User: The target is a hemerythrin domain-containing protein from Streptomycetaceae.

Target sequence: MPASSPIDLIDTLTEQHERIRELLAEVESTDDAARQDALDELGDLLVLHETGEGYLTAPDAGSSSAEAADLARRLTALDAAGPDFAAGFARFAADVRAHAEREEREEFPAARAAHSPDELHEMGNRLLKAERGTLSG

Starting minibinder: SADELLAELEEIREIIDESKMSPDFKEILKLFVKRIMKVVQKVKKRGESVENPAEQIDDFIDVVVYFIEKADGGAGAAKVAALRALLASRR

Backbone model:
């Protein structure tokens, strides 16, 4: 972290994207008990990440969380022991990667333009606090 | 006690359902509730301290208060008061 740039919400969400990409790759490369551990961590992180996206949207707007909720539902519906897991997960992972790339290219720059640095900093602090409790447990 | 934390989580879930947040965002927050419930159930099964999941609930209440204030505005005052009462009862 640069000493002159405090971590804010966008920094936190971007770091979560990198970890999500790591977990997606772990699930894709593993077919034993370690896969379930990666899936559990991915589920934890995805829900936390999608909660954090809510700071950048209007929480009563019907369509703003639809893609995030769809991804969360799809992960919950995947059965790691099921015969269709590999194909289902591959489709899910591709959609998660595309979602993250679009956010990094379009939505995060727009959010930096739409919010003050103090707002993004406070939102980031609140998400990091929840992240420490959730991921450490 | 773990049972008290599970009851708090059920109350938080009901408050989320009654809010003006979009159905999709309510679903995301309710998944968060389920994740904390799993932690509480694990510490209950293992006989471990409830301090960590209690802190998770407190941090999550702060998150839910923020979003109810944004979505419900003044109409959410009773919901916010109920959430803050949960925080105060642990002190």
């Amino acid at each position: 972290m640069p000493a002159s740039s405090p971590i804010d919400l966008i920094d936190t969400l971007t770091e979560q994207h990198e970890r999500i990409r790591e977990l997606l790759a772990e699930v894709e490369s593993t077919d034993d008990a370690a896969r379930q551990d990666a899936l559990d961590e991915l589920g934890d992180l995805l829900v936390l990440h999608e909660t954090g996206e809510g700071y950048l949207t209007a929480p009563d707007a019907g369509s703003s969380s639809a893609e995030a909720a769809d991804l969360a539902r799809r992960l919950t519906a995947l059965d790691a022991a099921g015969p269709d897991f590999a194909a289902g997960f591959a489709r899910f992972a591709a959609d998660v990667r595309a979602h993250a790339e679009r956010e990094e290219r379009e939505e995060f720059p727009a959010a930096r333009a739409a919010h003050s640095p103090d707002e993004l900093h406070e939102m980031g602090n609140r998400l990091l606090k929840a992240e420490r409790g959730t991921l450490s447990g | 006690s773990a049972d008290e934390l599970l009851a708090e989580l059920e109350e938080i879930r009901e408050i989320i359902d009654e809010s003006k947040m979009s159905p999709d965002f309510k679903e995301i927050l309710k998944l968060f509730v389920k994740r904390i419930m799993k932690v509480v159930q694990k510490v209950k099964k293992r006989g471990e301290s409830v301090e960590n999941p209690a802190e998770q609930i407190d941090d999550f209440i702060d998150v839910v208060v923020y979003f109810i204030e944004k979505a419900d505005g003044g109409a959410g005052a009773a919901k916010v008061a109920a959430l803050r009462a949960l925080l105060a009862s642990r002190r």

Model: All structures here are modeled, so every binding effect is a prediction rather than a measurement.

User: Does the binder's Q56M+Y66K variant bind better or worse than the starting design?

Model: Far worse, by prediction. In the starting binder, Gln56 and Tyr66 of helix 3 rest on target Gly133 and Tyr55, respectively, but the variant cannot be placed reliably. Losing the aromatic pairing may matter, though neither mutation is tested alone. The starting design remains the running best.

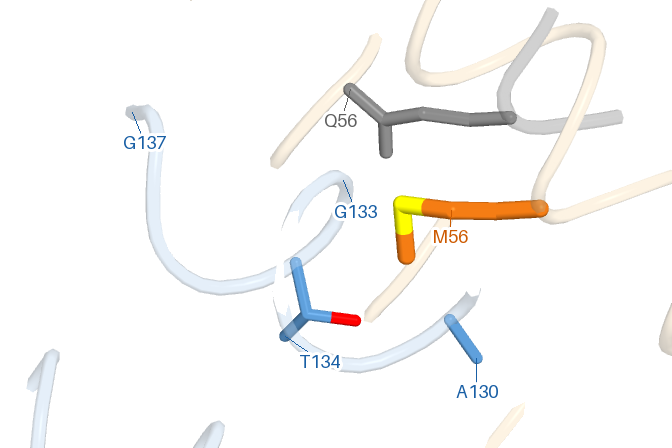
Q56M beside target Gly133 and Thr134, with the old side chain gray, the new one orange and target residues blue. The close-ups each come from a single predicted structure, whose polar contacts are dashed; the discussion ignores those that don't recur across predictions.

User: Tighter or looser binding after K20F+E27S+F32L?

Model: Neither, really, in the prediction, so these are not kept. On binder helix 2, Ser27 gives up a salt bridge to target Arg73, while Leu32 holds target Val47 and Thr51 but loses Leu48. Binder loop position 20 only grazes target Asp60 either way. The salt bridge appears dispensable here.

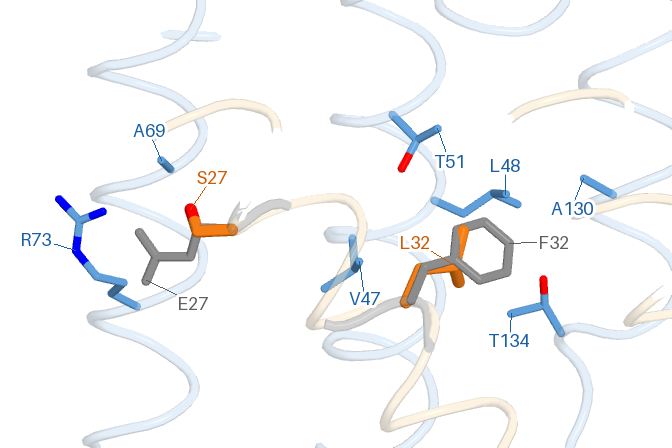
F32L and E27S, with target Val47, Leu48, Thr51 and Arg73.

User: Does R35I+V50T+N52R improve recognition of the target?

Model: Yes, predicted recognition improves, and this becomes the running best. Binder Ile35 loses arginine's salt bridge to target Asp44 but sits against Asp44, Val47 and Thr134, while binder Lys38 takes over the bridge. A branched hydrophobic side chain may suit that spot. Binder Thr50 and Arg52 make no lasting contact, but credit cannot be divided among the three.

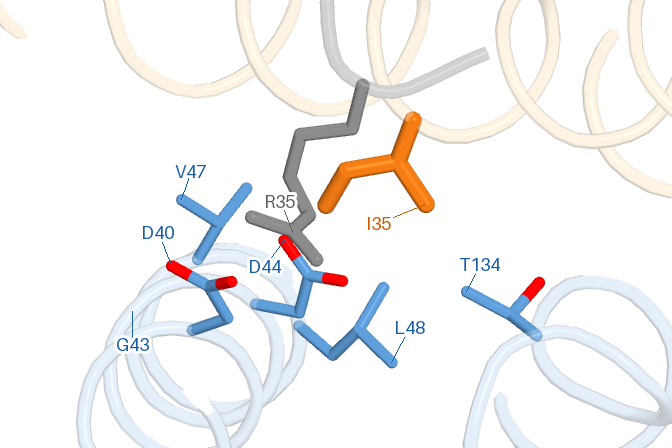
R35I, with target Asp44, Val47 and Thr134.

User: Is the effect of D24F+F32M on affinity positive, negative, or null?

Model: Strongly negative, as computed. In the running best, Asp24 meets target Ser65, Ala66 and Ala69 and pairs with Arg73, while binder Phe32 lies against target Leu48, Thr51, Ala130 and Glu131. The variant has no trustworthy bound structure, so the cause is unclear.

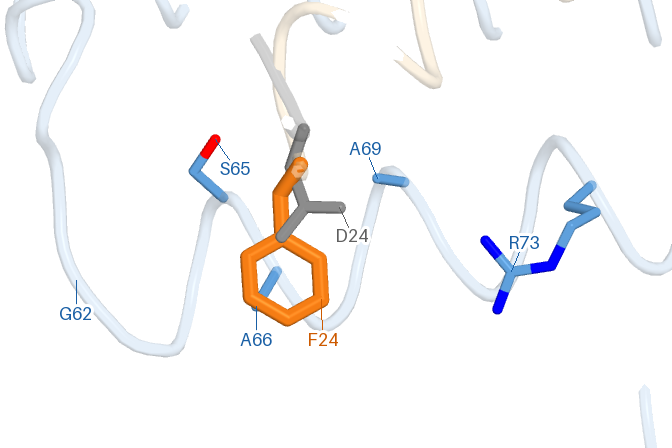
D24F, with target Ser65, Ala66, Ala69 and Arg73.

User: Is binding lower or higher after F32Y+V63M?

Model: Higher, by prediction, and both mutations join the running best. Binder Tyr32 keeps a ring against target Leu48 and Thr51 and adds a hydrogen bond to Thr134. On binder helix 3, Met63 trades valine's contact with target Arg126 for Thr51, Tyr55 and Ala130. The added hydroxyl, the longer nonpolar reach or both could explain the gain.

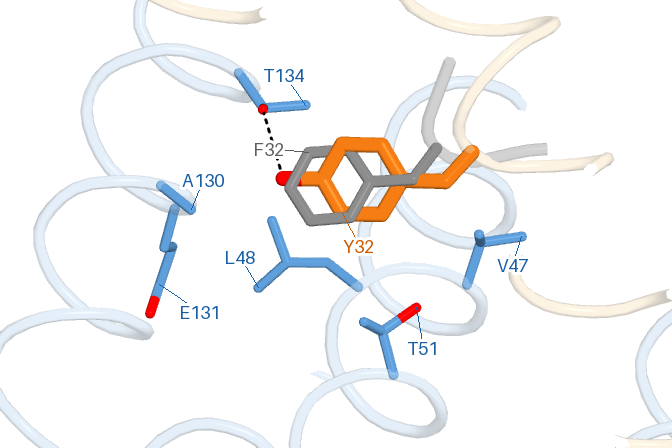
F32Y, with target Val47, Leu48, Thr51 and Thr134.

User: I'm considering ordering E18Q+I36L+V39K. Does it bind better or worse than the running best?

Model: Neither; predicted binding is about the same. None of these binder positions steadily touches the target beforehand. Lys39 now hydrogen-bonds to the backbone of target Thr134, without evident benefit, and the running best stands.

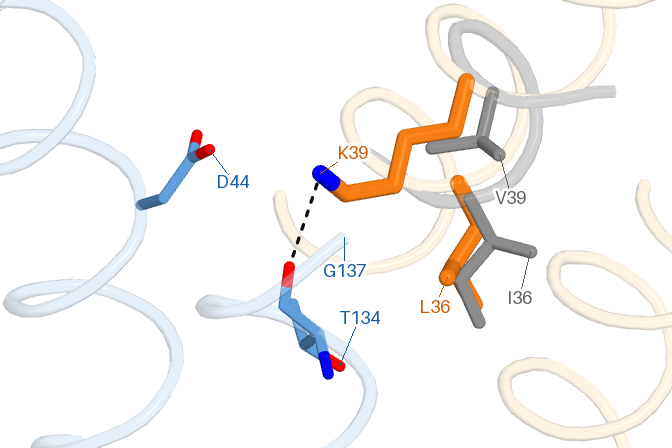
V39K and I36L, with target Asp44, Thr134 and Gly137.

User: Tighter or looser after K38R+V39K+P53A?

Model: Neither, as modeled. From positions without steady contacts in the running best, Arg38 forms a salt bridge with target Asp44 and binder Lys39 bonds to the backbone of target Thr134. Binder position 53 stays off the interface. Such polar contacts may barely repay the cost of shedding water.

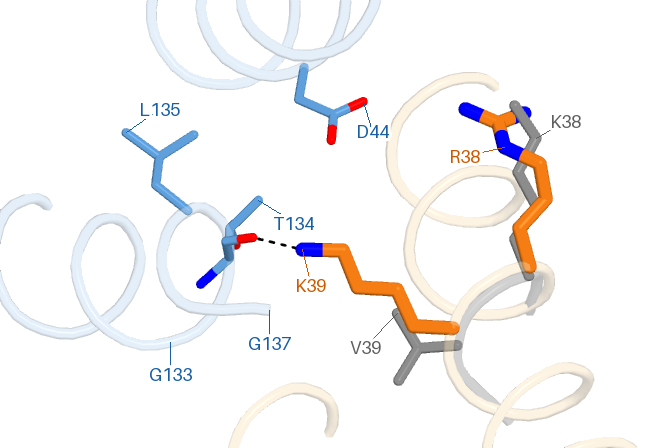
V39K and K38R, with target Asp44 and Thr134.

User: Does I36L+V39K alone improve recognition?

Model: No; computed recognition is unaffected. Binder Leu36 stays out of contact, and Lys39 this time pairs with target Asp44. Its change of partner between variants suggests a mobile lysine that anchors little.

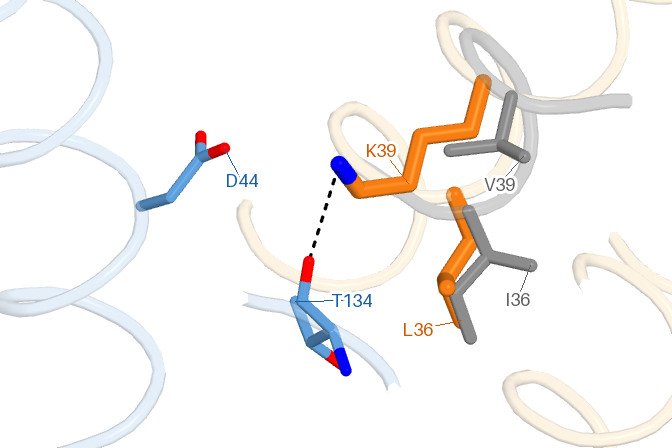
V39K and I36L, with target Asp44 and Thr134.

User: Is the effect of L29M+F67R positive, negative, or null?

Model: Negative, with a large predicted loss. Binder Phe67 covers target Thr51, Gly54 and Tyr55, whereas Arg67 keeps only Gly54, hydrogen-bonding to its backbone. Binder Met29 touches target Thr51 as leucine does. The missing ring is the likelier cause, though it is not isolated.

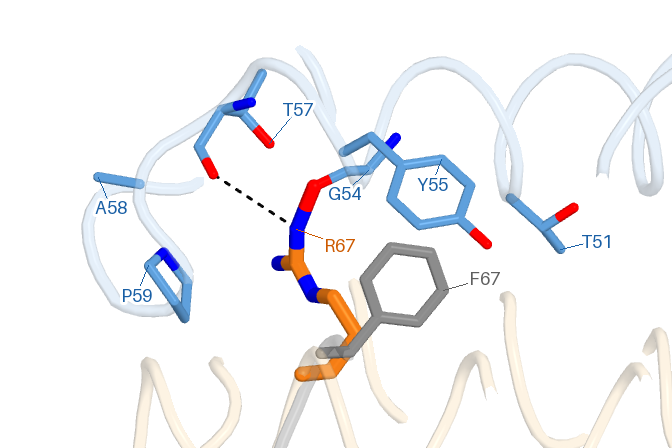
F67R, with target Thr51, Gly54 and Tyr55.

User: Is binding lower or higher after E18Q+Q56A+Y66H?

Model: Neither; it is expected to be essentially the same. Binder Ala56 only brushes target Gly133, where glutamine rests, and binder His66 retains target Tyr55 but loses Met123. Binder position 18 remains out of contact. Gln56 thus seems expendable, and a smaller ring seems adequate at 66. The running best is unchanged.

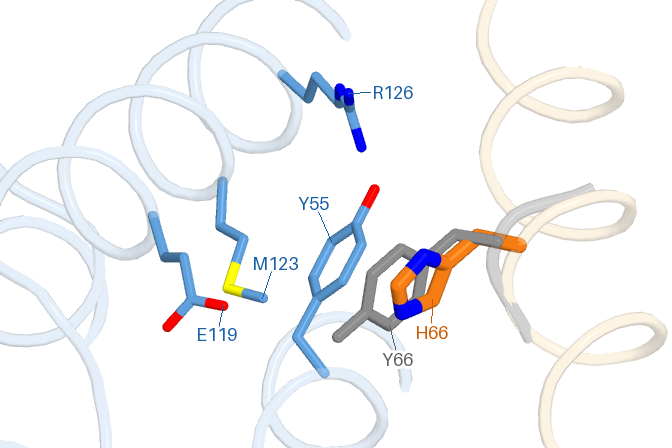
Y66H, with target Tyr55 and Met123.

User: Would F25W+R52Y bind better or worse than the running best?

Model: Far worse; predicted binding drops sharply. Binder Phe25 lies on target Gly54 and Pro59, while the larger Trp25 leaves Pro59 for Thr51 and Ser65. Binder Arg52 bonds to the backbone of target Gly133 and Thr134 in the running best; tyrosine keeps only Gly133. Binder helix 3 also loses contact with target Ala130 and Thr51, perhaps because extra bulk unseats it.

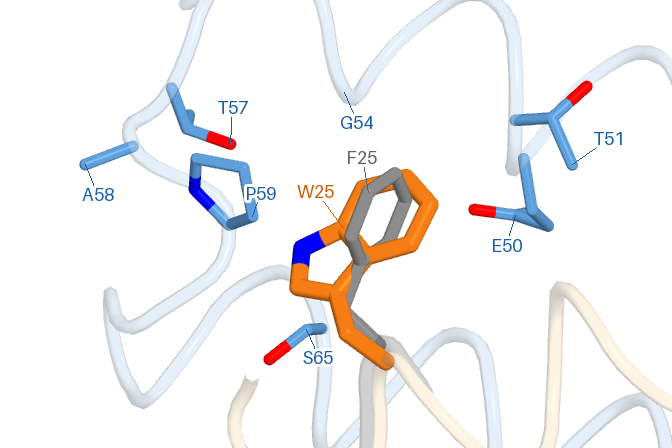
F25W, with target Thr51, Gly54, Pro59 and Ser65.

User: Tighter or looser after F25I+Y66I?

Model: Much looser, by prediction. Binder Ile25 touches target Ala58 instead of Gly54 and Pro59, and binder Ile66 keeps target Tyr55 while swapping Met123 for Arg126. Binder Tyr32 also loses its hydrogen bond. Glycine leaves the target's backbone exposed, and a flat ring plausibly covers it better than a branched chain.

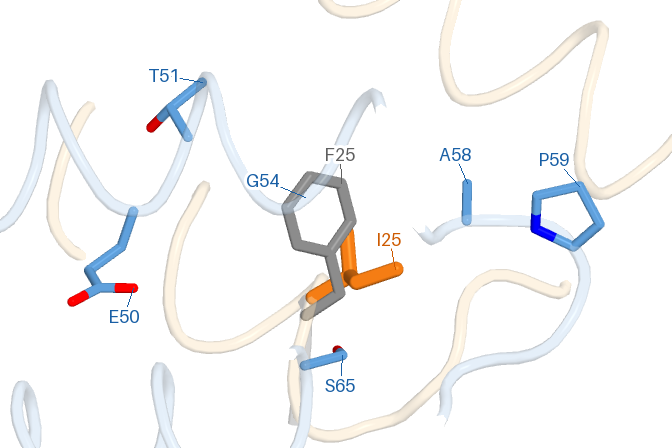
F25I, with target Gly54, Ala58 and Pro59.

User: Does D24P+I28Y improve recognition?

Model: No, modeled recognition worsens greatly. Binder Pro24 loses target Ala69. Binder Tyr28 keeps isoleucine's contacts with target Glu50, Ala68 and Ala69, adding Val47, Ala72 and backbone hydrogen bonds. Yet binder Asp59 and Met63 both leave target Ala130, so local gains may come at the expense of overall fit.

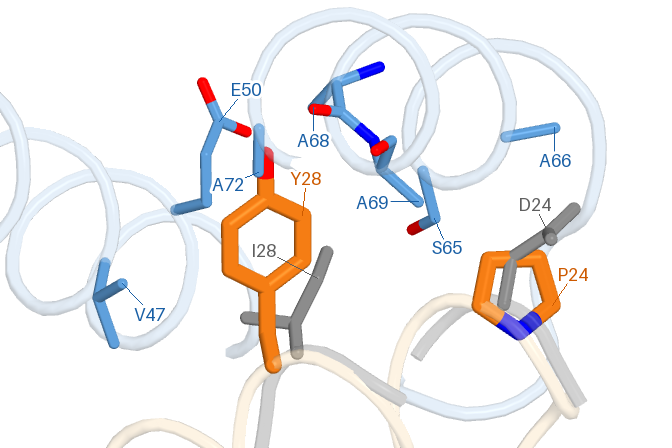
I28Y and D24P, with target Glu50, Ser65, Ala68 and Ala69.

User: Is the effect of E27H+Q56R on affinity positive, negative, or null?

Model: Negative, as predicted. Binder His27 touches target Arg73 without the salt bridge, although losing that bridge is tolerated in the E27S variant. Binder Arg56 gains hydrogen bonds to target Gly133 and Thr134, while binder Arg52 loses its bond to Gly133. The two arginines may compete for one site.

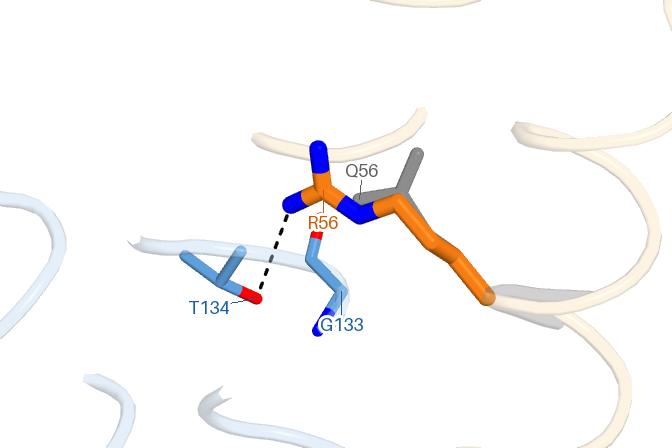
Q56R, with target Gly133 and Thr134.

User: Is binding lower or higher after F25E+L31I+R52T?

Model: Far lower in the prediction, with no dependable placement of the binder. The replaced Phe25, Leu31 and Arg52 normally engage the target around Gly54, Val47 and Gly133, respectively. Burying a charge in place of the ring could be costly, but the mutations cannot be separated.

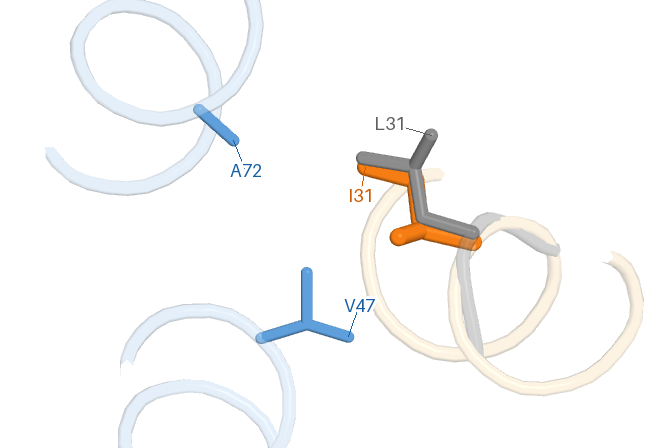
L31I, with the variant overlaid on the earlier design's pose, near target Val47 and Ala72.

User: If I order F25M+L29R+A71E, should I expect better or worse binding?

Model: Far worse binding is expected. Binder Met25 meets target Ser65 rather than Gly54 and Pro59, and binder Arg29 only skims target Thr51, which leucine sits against. Binder Glu71 retains alanine's contact with target Pro59. Weaker packing and new charges around this largely nonpolar patch probably contribute.

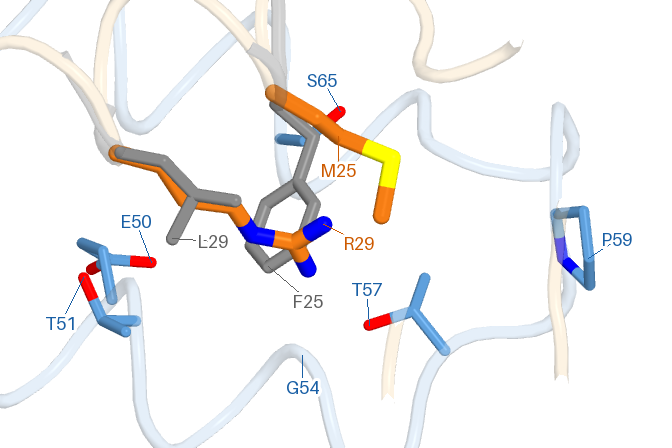
F25M and L29R, with target Thr51, Gly54, Pro59 and Ser65.

User: Tighter or looser after K20E+F25P+R52A?

Model: Much looser, as computed. Binder Pro25 abandons target Gly54 and Pro59 and scarcely reaches Ser65, Ala52 of the binder loses arginine's hydrogen bonds, and its Glu20 makes no steady contact. Proline may also distort helix 2, since neighboring binder residues shift their contacts.

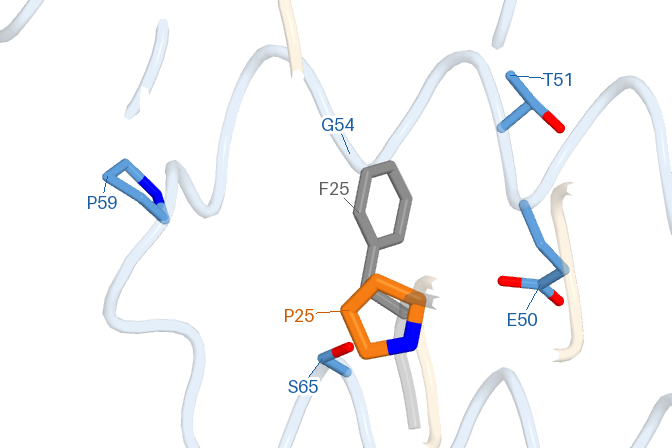
F25P, with target Gly54, Pro59 and Ser65.

User: Does L29F+L31F improve recognition?

Model: No, predicted recognition is far worse. Binder Phe29 keeps target Thr51, and binder Phe31 keeps target Val47 while adding Ala72 and Arg73. Binder Phe67 loses target Thr51, which hints at crowding, but the contacts do not explain so large a drop.

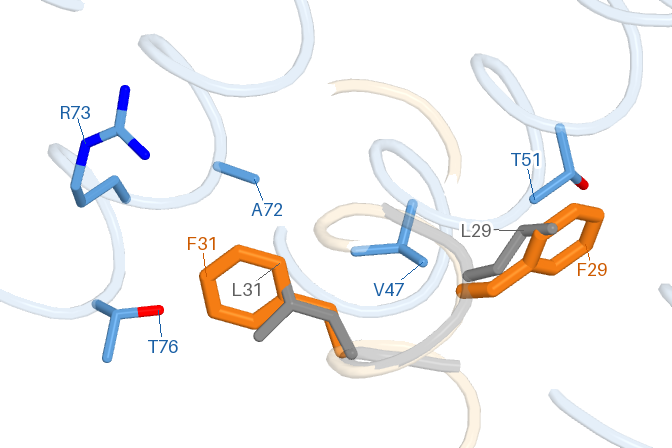
L31F and L29F, with target Val47, Thr51, Ala72 and Arg73.

User: Is the effect of Y32L+Y66I positive, negative, or null?

Model: Negative, as modeled. Binder Leu32 loses target Leu48 and the hydrogen bond to Thr134, while binder Ile66 again exchanges target Met123 for Arg126. Leucine is tolerated in the earlier F32L variant, so the loss may reflect tyrosine's hydroxyl, the ring at 66, or both.

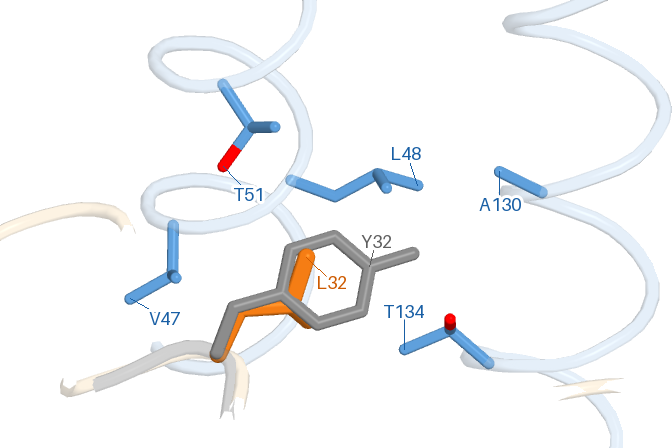
Y32L, with target Val47, Leu48, Thr51 and Thr134.

User: Which design is best overall, and what does this target want from a binder?

Model: The best carries F32Y+R35I+V50T+N52R+V63M. It is predicted to bind far better than the start, with a confidently modeled interface.

Final sequence: SADELLAELEEIREIIDESKMSPDFKEILKLYVKIIMKVVQKVKKRGESTERPAEQIDDFIDMVVYFIEKADGGAGAAKVAALRALLASRR

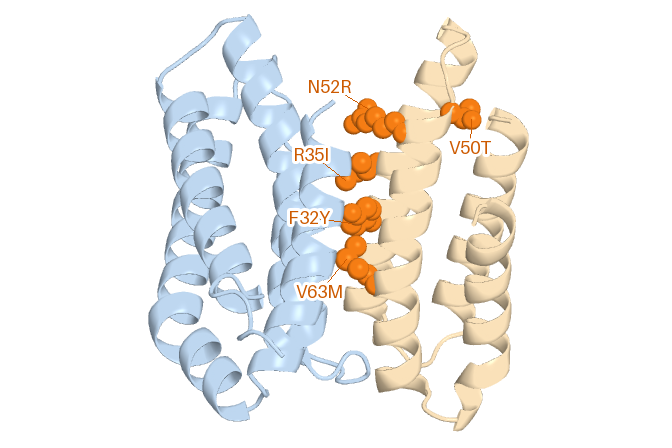
The final complex, with the target pale blue, the binder pale orange and side chains that differ from the start as orange spheres.

The predictions favor a closely fitted, mostly nonpolar face on binder helices 2 and 3. Binder Phe25 and Phe67 lay flat rings around target Gly54, and every variant replacing either fares far worse, though always alongside other mutations. Binder Tyr32 combines packing with a hydrogen bond to target Thr134, and flexible binder Met63 spans target Thr51, Tyr55 and Ala130. Around them, the favored binder has medium-sized aliphatic side chains at 28, 29, 31 and 35, a ring at 66, and an arginine at 52 reaching the target backbone at Gly133 and Thr134.

The predictions disfavor variants that put charges at binder positions 25, 29, 66 or 67, bulky rings at 28, 29 or 31, a second arginine at 56, or phenylalanine or proline in place of Asp24. Extra polar contacts from binder positions 38 and 39 bring no predicted gain, so preserving the central fit appears to matter more than adding bonds at the edge.